The target is ferredoxin from Bacillales.

Target sequence: MDRASVEETILAVIDCMRASNHCFSKCLQEEDLLMVAECIRLTKECSEVCALALNALETDSAFTKPIAALCAQVCDTCAVECGRHLHDHCQRCSEACLRCAEACRNLVAA

Starting binder sequence: NRYLPEIEELEEMADEIEEMIEAGADAEDVIEAQEELLEKAAELIKKMKVSKEVEQELRWAFMFLKRIKRQPEPFSMQLFVNHMRDIAEGLR

Computed backbone of the complex, before any changes:
């Protein structure tokens, strides 16, 4: 794998993990938790998978590609849900998740 | 809801696309059908005077389909179908 491509994926994964954590925290402060319950669930899962992907990428794991493939699916799912909401933190998370998913798929295809 | 037949048409289109995905249809054919569903939904939503949230969901759907076109995958294509079903349900 190209080192520059791996580094770009790492940066996208880090950004997505941070945006997911931020969105998770902000959603817990909302008055209507039922409205954002799925965002809460998915942003937590997304952050956890991004952390796993980061570790795999940085250790050059033999499992990097299957982990990245899973990460892309989780990030897409999170992005769809967060994109439904007008909150700034949801929109930023959706954007970061879409970029991360695309980067992960590019890495898998490579 | 006076638009119920049109909403049901959107749901039927979504079901047809899901069947195409499950059957392993070519990505180009699936994407073409997704574009038709999205345009139909946009036309209906213009007539219905919907909430800002529904308008955002529609704009997001356009943006997501552009990403699917760059990296076609059955999983992403199915997520689009699910999103369109959610939009249709919200119109009921």
């Amino acid at each position: 794998m190209d080192r520059a491509s791996v580094e770009e994926t790492i940066l996208a994964v880090i950004d997505c993990m941070r945006a997911s954590n931020h969105c998770f925290s902000k959603c817990l402060q909302e008055e209507d938790l039922l409205m954002v319950a799925e965002c809460i669930r998915l942003t937590k899962e997304c952050s956890e998978v991004c952390a796993l992907a980061l570790n795999a990428l940085e250790t050059d794991s033999a499992f990097t590609k299957p982990i990245a493939a899973l990460c892309a699916q989780v990030c897409d799912t999170c992005a769809v849900e967060c994109g439904r909401h007008l909150h700034d933190h949801c929109q930023r998370c959706s954007e970061a998740c879409l970029r991360c998913a695309e980067a992960c798929r590019n890495l898998v295809a490579a | 809801n006076r638009y119920l037949p049109e909403i049901e048409e959107l749901e039927e289109m979504a079901d047809e696309i899901e069947e195409m995905i499950e059957a392993g249809a070519d990505a180009e054919d699936v994407i073409e059908a997704q574009e038709e569903l999205l345009e139909k939904a946009a036309e209906l939503i213009k007539k219905m005077k919907v909430s800002k949230e529904v308008e955002q969901e529609l704009r997001w759907a356009f943006m997501f389909l552009k990403r699917i076109k760059r990296q076609p995958e059955p999983f992403s294509m199915q997520l689009f179908v699910n999103h369109m079903r959610d939009i249709a349900e919200g119109l009921r």

All structures and binding effects here are model predictions, and experiments might show something different.

## Arg67Leu

With the starting design as the baseline, what does Arg67Leu do in the binder's third helix? The modelled interaction gets far weaker. Arg67 lies against target Leu98 and forms a salt bridge with target Glu102. Leucine could supply the greasy contact but has no polar group, which may be the trouble. The variant cannot be placed reliably on the target, so its own contacts are unknown.

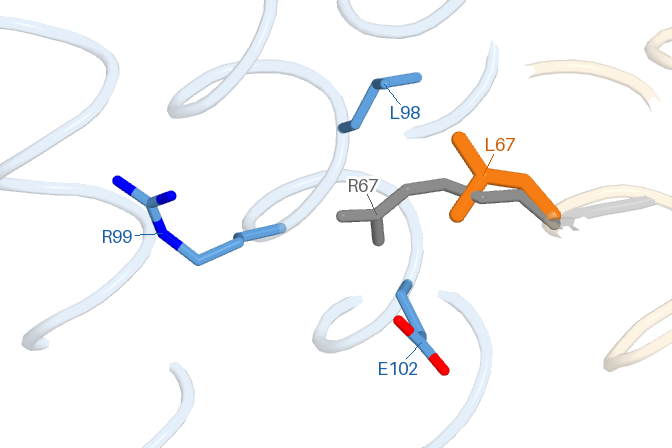
Arg67Leu laid onto the earlier design's pose near target Leu98, Arg99 and Glu102, with the old side chain gray, the new one orange and target residues blue. The close-ups each come from a single predicted structure, whose polar contacts are dashed; a bond that most other predictions lack is treated as absent in the text.

## Gln71Asn

What happens when Gln71Asn shortens a side chain in the loop after the third helix? Computed binding goes down sharply. Binder Gln71 hydrogen bonds to the backbone of target Glu102 and to target Arg105 and Asn106. Asparagine keeps the amide but is one carbon shorter, so it may not reach those partners, though no dependable structure emerges to confirm this.

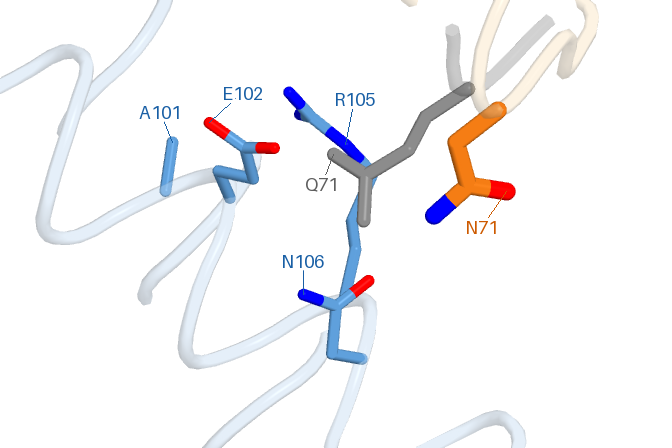
Gln71Asn beside target Ala101, Glu102, Arg105 and Asn106.

## Gln71Met

How does Gln71Met, with a side chain of similar length, fare at the same loop position? It comes out far behind in the prediction, with no trustworthy placement on the target. Methionine could in principle rest against target Glu102 and Arg105 as glutamine does, but it lacks the amide that makes the hydrogen bonds. Reach alone appears insufficient.

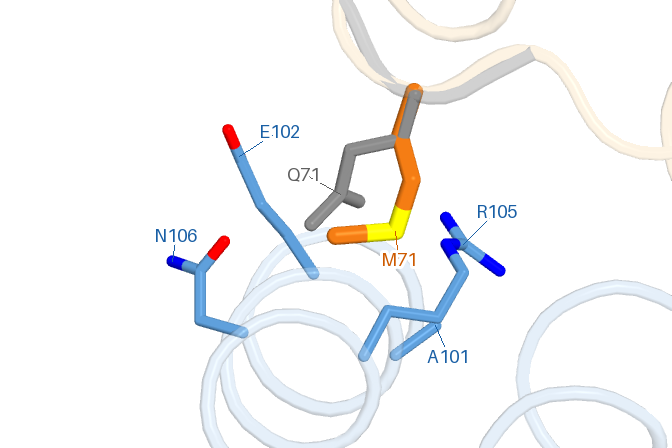
Gln71Met overlaid on the earlier design's pose, with target Ala101, Glu102, Arg105 and Asn106.

## Phe75Ile

In the binder's fourth helix, what follows from exchanging one hydrophobic residue for another with Phe75Ile? This variant underperforms badly in silico, and its bound arrangement is uncertain. In the baseline, the Phe75 ring rests on target Gln73. A flat aromatic face can lie along a glutamine side chain, and the shorter, branched isoleucine probably cannot offer the same surface.

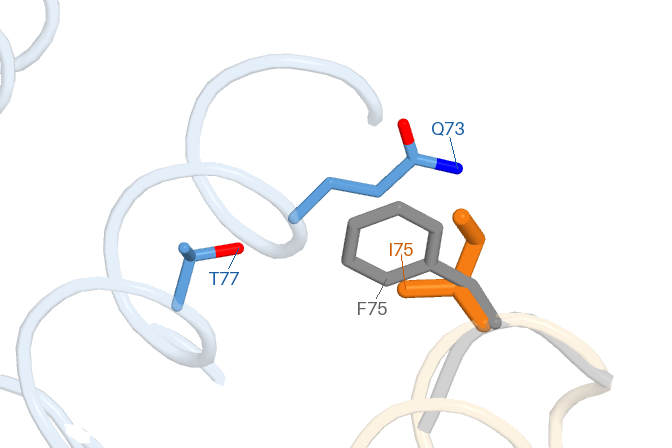
Phe75Ile laid onto the earlier design's pose, next to target Gln73 and Thr77.

## Phe75Ala

And what of Phe75Ala, which leaves only a methyl group there? Predicted binding again falls a long way, with no reliable model of the complex. Alanine suits a helix and is unlikely to crowd anything, so the simplest inference is that the binder misses the ring that covers target Gln73.

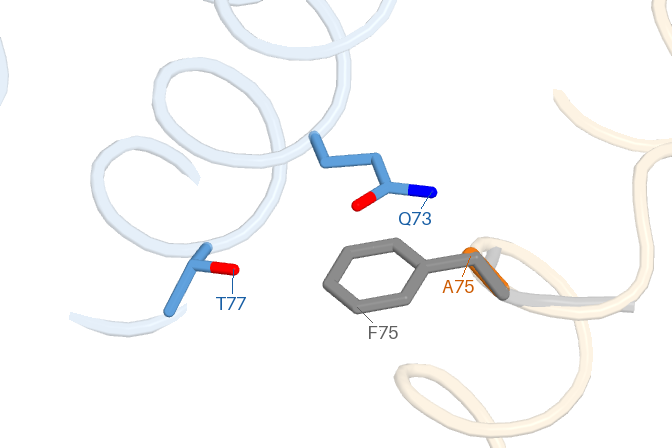
Phe75Ala superimposed on the earlier design's pose, with target Gln73 and Thr77.

## Gln71His

Back in the loop, what does a polar ring do in Gln71His? The modelled interaction becomes much weaker. Histidine can both donate and accept hydrogen bonds, but its nitrogens are fixed in a ring and may not meet target Glu102, Arg105 and Asn106 as the amide does. The predicted complex is too uncertain to check this.

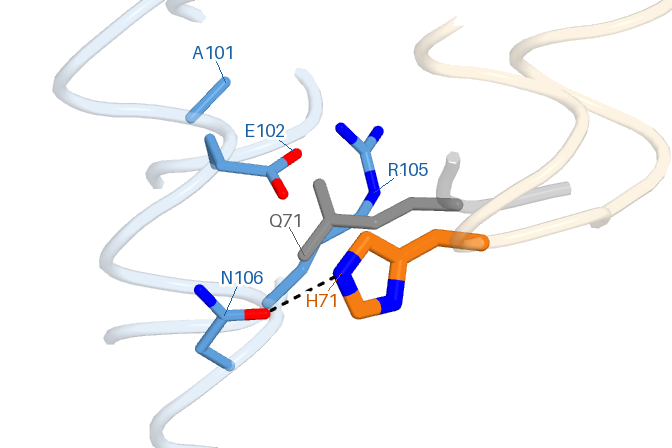
Gln71His with target Ala101, Glu102, Arg105 and Asn106 around it.

## Glu57Asp

How does the third helix take Glu57Asp, which keeps the charge on a shorter side chain? Computed binding is essentially unchanged, and the baseline keeps Glu57. Glutamate both leans on target Arg84 and forms a salt bridge with it, while aspartate retains only the bridge. The extra packing therefore seems to add little. Since both residues are acidic, the value of the charge itself remains untested.

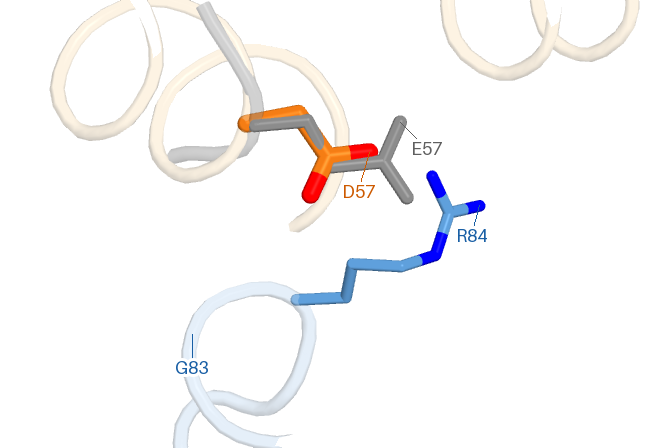
Glu57Asp opposite target Gly83 and Arg84.

## Phe64His

What does Phe64His, a smaller and more polar ring in the third helix, change? The variant comes out about level in the prediction and is not carried forward. Phe64 touches target Val80 and Leu98, whereas histidine touches only Val80. Elsewhere, binder Gln56 and Trp60 gain hydrogen bonds to the backbone of target Gly83 and Val80, respectively, and Trp60 loses its bond to target Ser94. These gains and losses may roughly cancel.

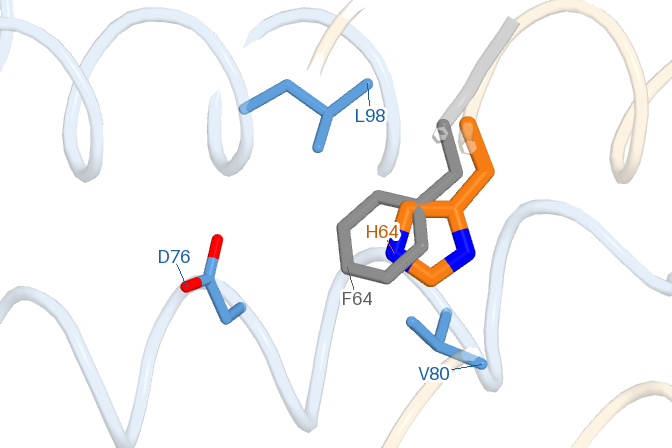
Phe64His near target Asp76, Val80 and Leu98.

## Gln71Tyr

Where does Gln71Tyr, with a large aromatic side chain in the loop, leave the design? It lands far behind the baseline in silico, without a credible bound structure. Tyrosine carries its hydroxyl at the end of a bulky ring, probably a poor match for glutamine's bonds to target Glu102, Arg105 and Asn106. Together with asparagine, methionine and histidine, it suggests that this site needs both the amide and its exact reach.

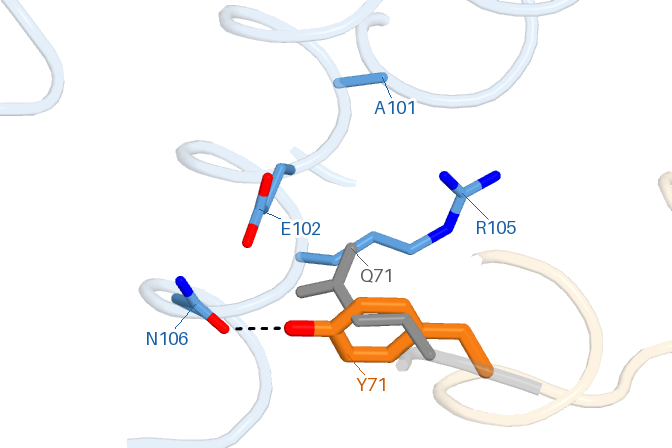
Gln71Tyr alongside target Ala101, Glu102, Arg105 and Asn106.

## Glu73Trp

Further along that loop, what is the effect of Glu73Trp? The modelled interaction holds about steady, so the edit is left out. Binder Glu73 contacts target Arg105, and tryptophan keeps that contact while spreading onto target Ala69 and Val108. Those nonpolar residues are reasonable partners for an indole ring, and the contacts do not explain why the broader footprint brings no gain.

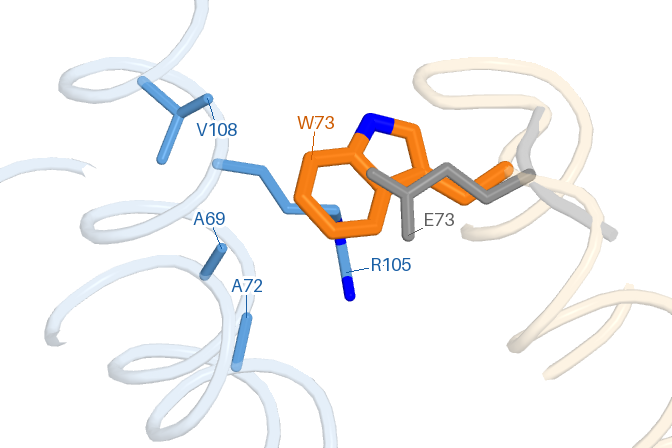
Glu73Trp among target Ala69, Ala72, Arg105 and Val108.

## Trp60Phe

What happens when Trp60Phe trims an aromatic residue in the third helix? Computed binding goes up by a large margin, and this variant becomes the baseline. Tryptophan covers target Ala79, Val80, Gly83 and Leu98 and hydrogen bonds to target Ser94. Phenylalanine keeps the contacts with Ala79, Val80 and Gly83 and gives up the others.

Meanwhile, binder Gln56 gains a hydrogen bond to the backbone of target Gly83, and binder Arg67 gains one to the backbone of target Leu98. A plausible reading is that the smaller ring fits the shallow surface around alanine and glycine better, letting its neighbors settle against the target.

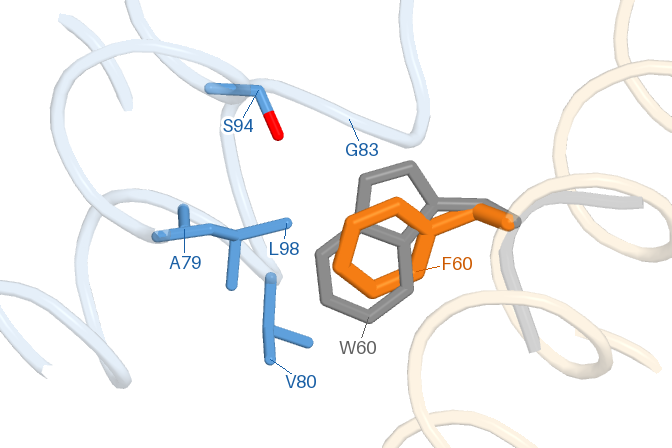
Trp60Phe with target Ala79, Val80, Gly83, Ser94 and Leu98.

## Arg70Lys

With Phe60 in place, how does Arg70Lys fare at the end of the third helix? It performs much like the baseline in silico, and Arg70 stays. Arginine forms a salt bridge with target Glu102, which lysine only grazes, while binder Glu73 picks up a contact with target Arg105. Either this bridge contributes little or the new contact offsets its loss.

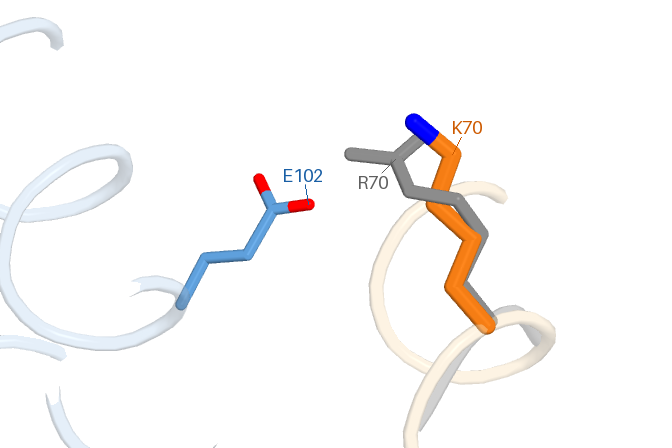
Arg70Lys next to target Glu102.

## Arg67Val

One helical turn earlier, what does Arg67Val do? Predicted binding drops steeply, and the binder has no well-defined position on the target. Arg67 now touches target Leu98, hydrogen bonds to its backbone and pairs with target Glu102. Valine's side chain can make neither polar interaction. Since leucine also fares poorly here, the loss of polarity is a likelier shared cause than valine's small size.

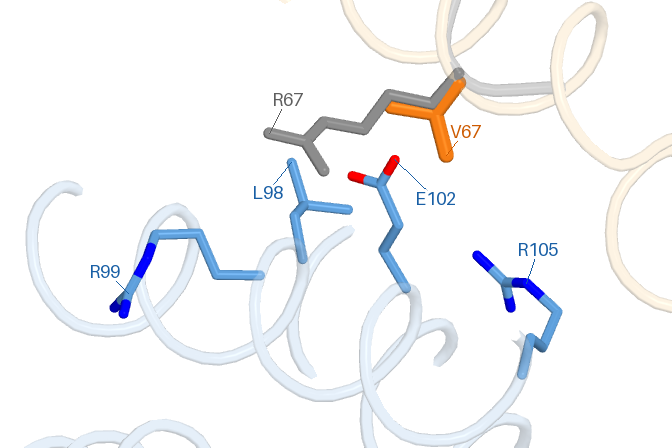
Arg67Val laid onto the earlier design's pose, near target Leu98, Arg99, Glu102 and Arg105.

## Arg67His

What about Arg67His at the same position? This variant outperforms the baseline in silico and replaces it, carrying Phe60 and His67 forward. Histidine stays against target Leu98 but gives up the backbone bond there and the salt bridge to target Glu102. It hydrogen bonds instead to target Asp76 and Arg105.

An imidazole ring can donate at one nitrogen and accept at the other, which suits a site between an acid and a base. Set beside leucine and valine, this suggests that the position needs well-placed polar bonds, and that a salt bridge is only one way to supply them.

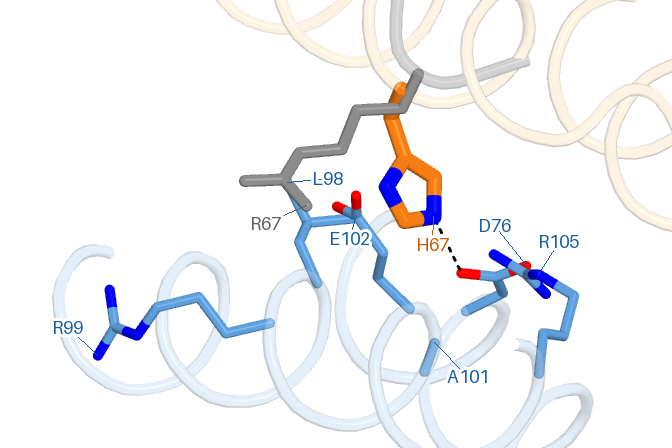
Arg67His amid target Asp76, Leu98, Arg99, Ala101, Glu102 and Arg105.

## Phe75Val

How does this baseline respond to Phe75Val in the fourth helix? The modelled interaction gets weaker, so Phe75 remains. Valine still touches target Gln73, but presumably covers less of it than the ring does. The setback is smaller than with isoleucine or alanine, although those edits are made on a different baseline and cannot be ranked directly against this one.

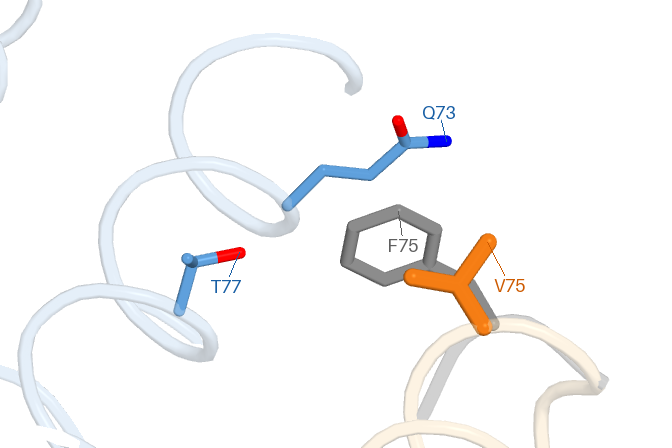
Phe75Val facing target Gln73 and Thr77.

## Gln56His

Early in the third helix, what comes of Gln56His? The prediction is roughly a tie, and the baseline is unchanged. Glutamine hydrogen bonds to target Gln91 and the backbone of target Gly83, and rests on target Leu86. Histidine bonds to the backbone of target Gly83 and His85 and lies against His85, Leu86 and Gln91.

Binder Asp86 also gains a salt bridge with target Arg84, while binder Phe64 loses touch with target Asp76 and binder His83 with target Arg84. The rearrangement appears to be an even trade.

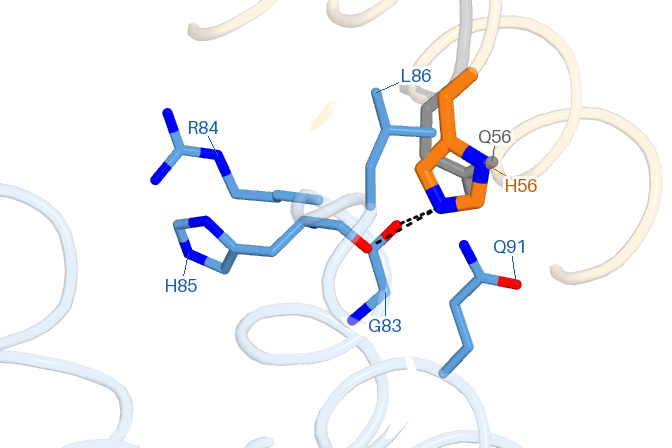
Gln56His beside target Gly83, Arg84, His85, Leu86 and Gln91.

## Phe64Val

What does Phe64Val, a branched side chain in place of a ring, do to the third helix's predicted binding? It goes down heavily, leaving no dependable picture of the complex. In the baseline, Phe64 spans target Asp76, Val80 and Leu98. Histidine is tolerated here in the starting design, so a ring's size and flatness may matter more than hydrophobicity alone.

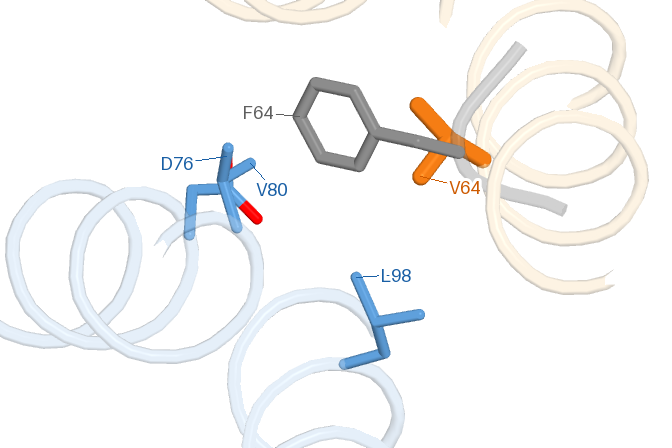
Phe64Val with target Asp76, Val80 and Leu98.

## Gln56Thr

How does a short polar residue do in the third helix with Gln56Thr? Computed binding stays about where it is, and Gln56 is retained. Threonine lacks glutamine's hydrogen bonds to target Gly83 and Gln91 and only skims that region, and binder Glu53 loses its contact with target Leu86. With histidine also neutral, this edge of the interface seems to contribute little.

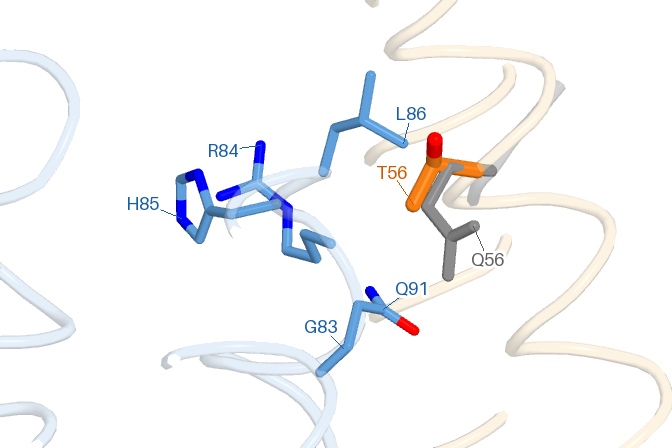
Gln56Thr near target Gly83, Arg84, His85, Leu86 and Gln91.

## What the target wants from a binder

The best design overall carries Trp60Phe and Arg67His, and it comes out far ahead of the start in the prediction, with a confidently modelled interface.

Final binder sequence: NRYLPEIEELEEMADEIEEMIEAGADAEDVIEAQEELLEKAAELIKKMKVSKEVEQELRFAFMFLKHIKRQPEPFSMQLFVNHMRDIAEGLR

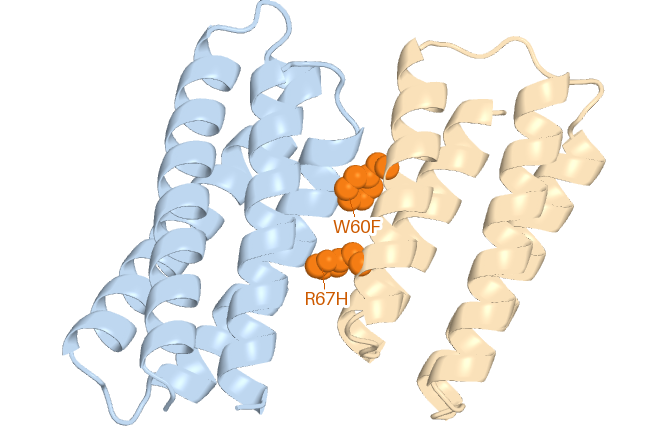
The whole final complex, with the target pale blue, the binder pale orange and the side chains from Trp60Phe and Arg67His as orange spheres.

The predictions favor an interface carried by binder positions 60, 64, 67, 71 and 75. At 60, they prefer phenylalanine to the bulkier tryptophan over target Ala79, Val80 and Gly83. At 64 they favor a ring against target Val80, and at 75 a phenylalanine against target Gln73. Position 67 does best with histidine, bonded to target Asp76 and Arg105, and position 71 with glutamine, whose amide reaches target Glu102, Arg105 and Asn106.

They disfavor aliphatic replacements for the rings at 64 and 75, nonpolar side chains at 67, and every substitute tried at 71. Binder positions 56, 57, 70 and 73 tolerate the edits tried, and adding contacts there brings no clear gain in computed binding.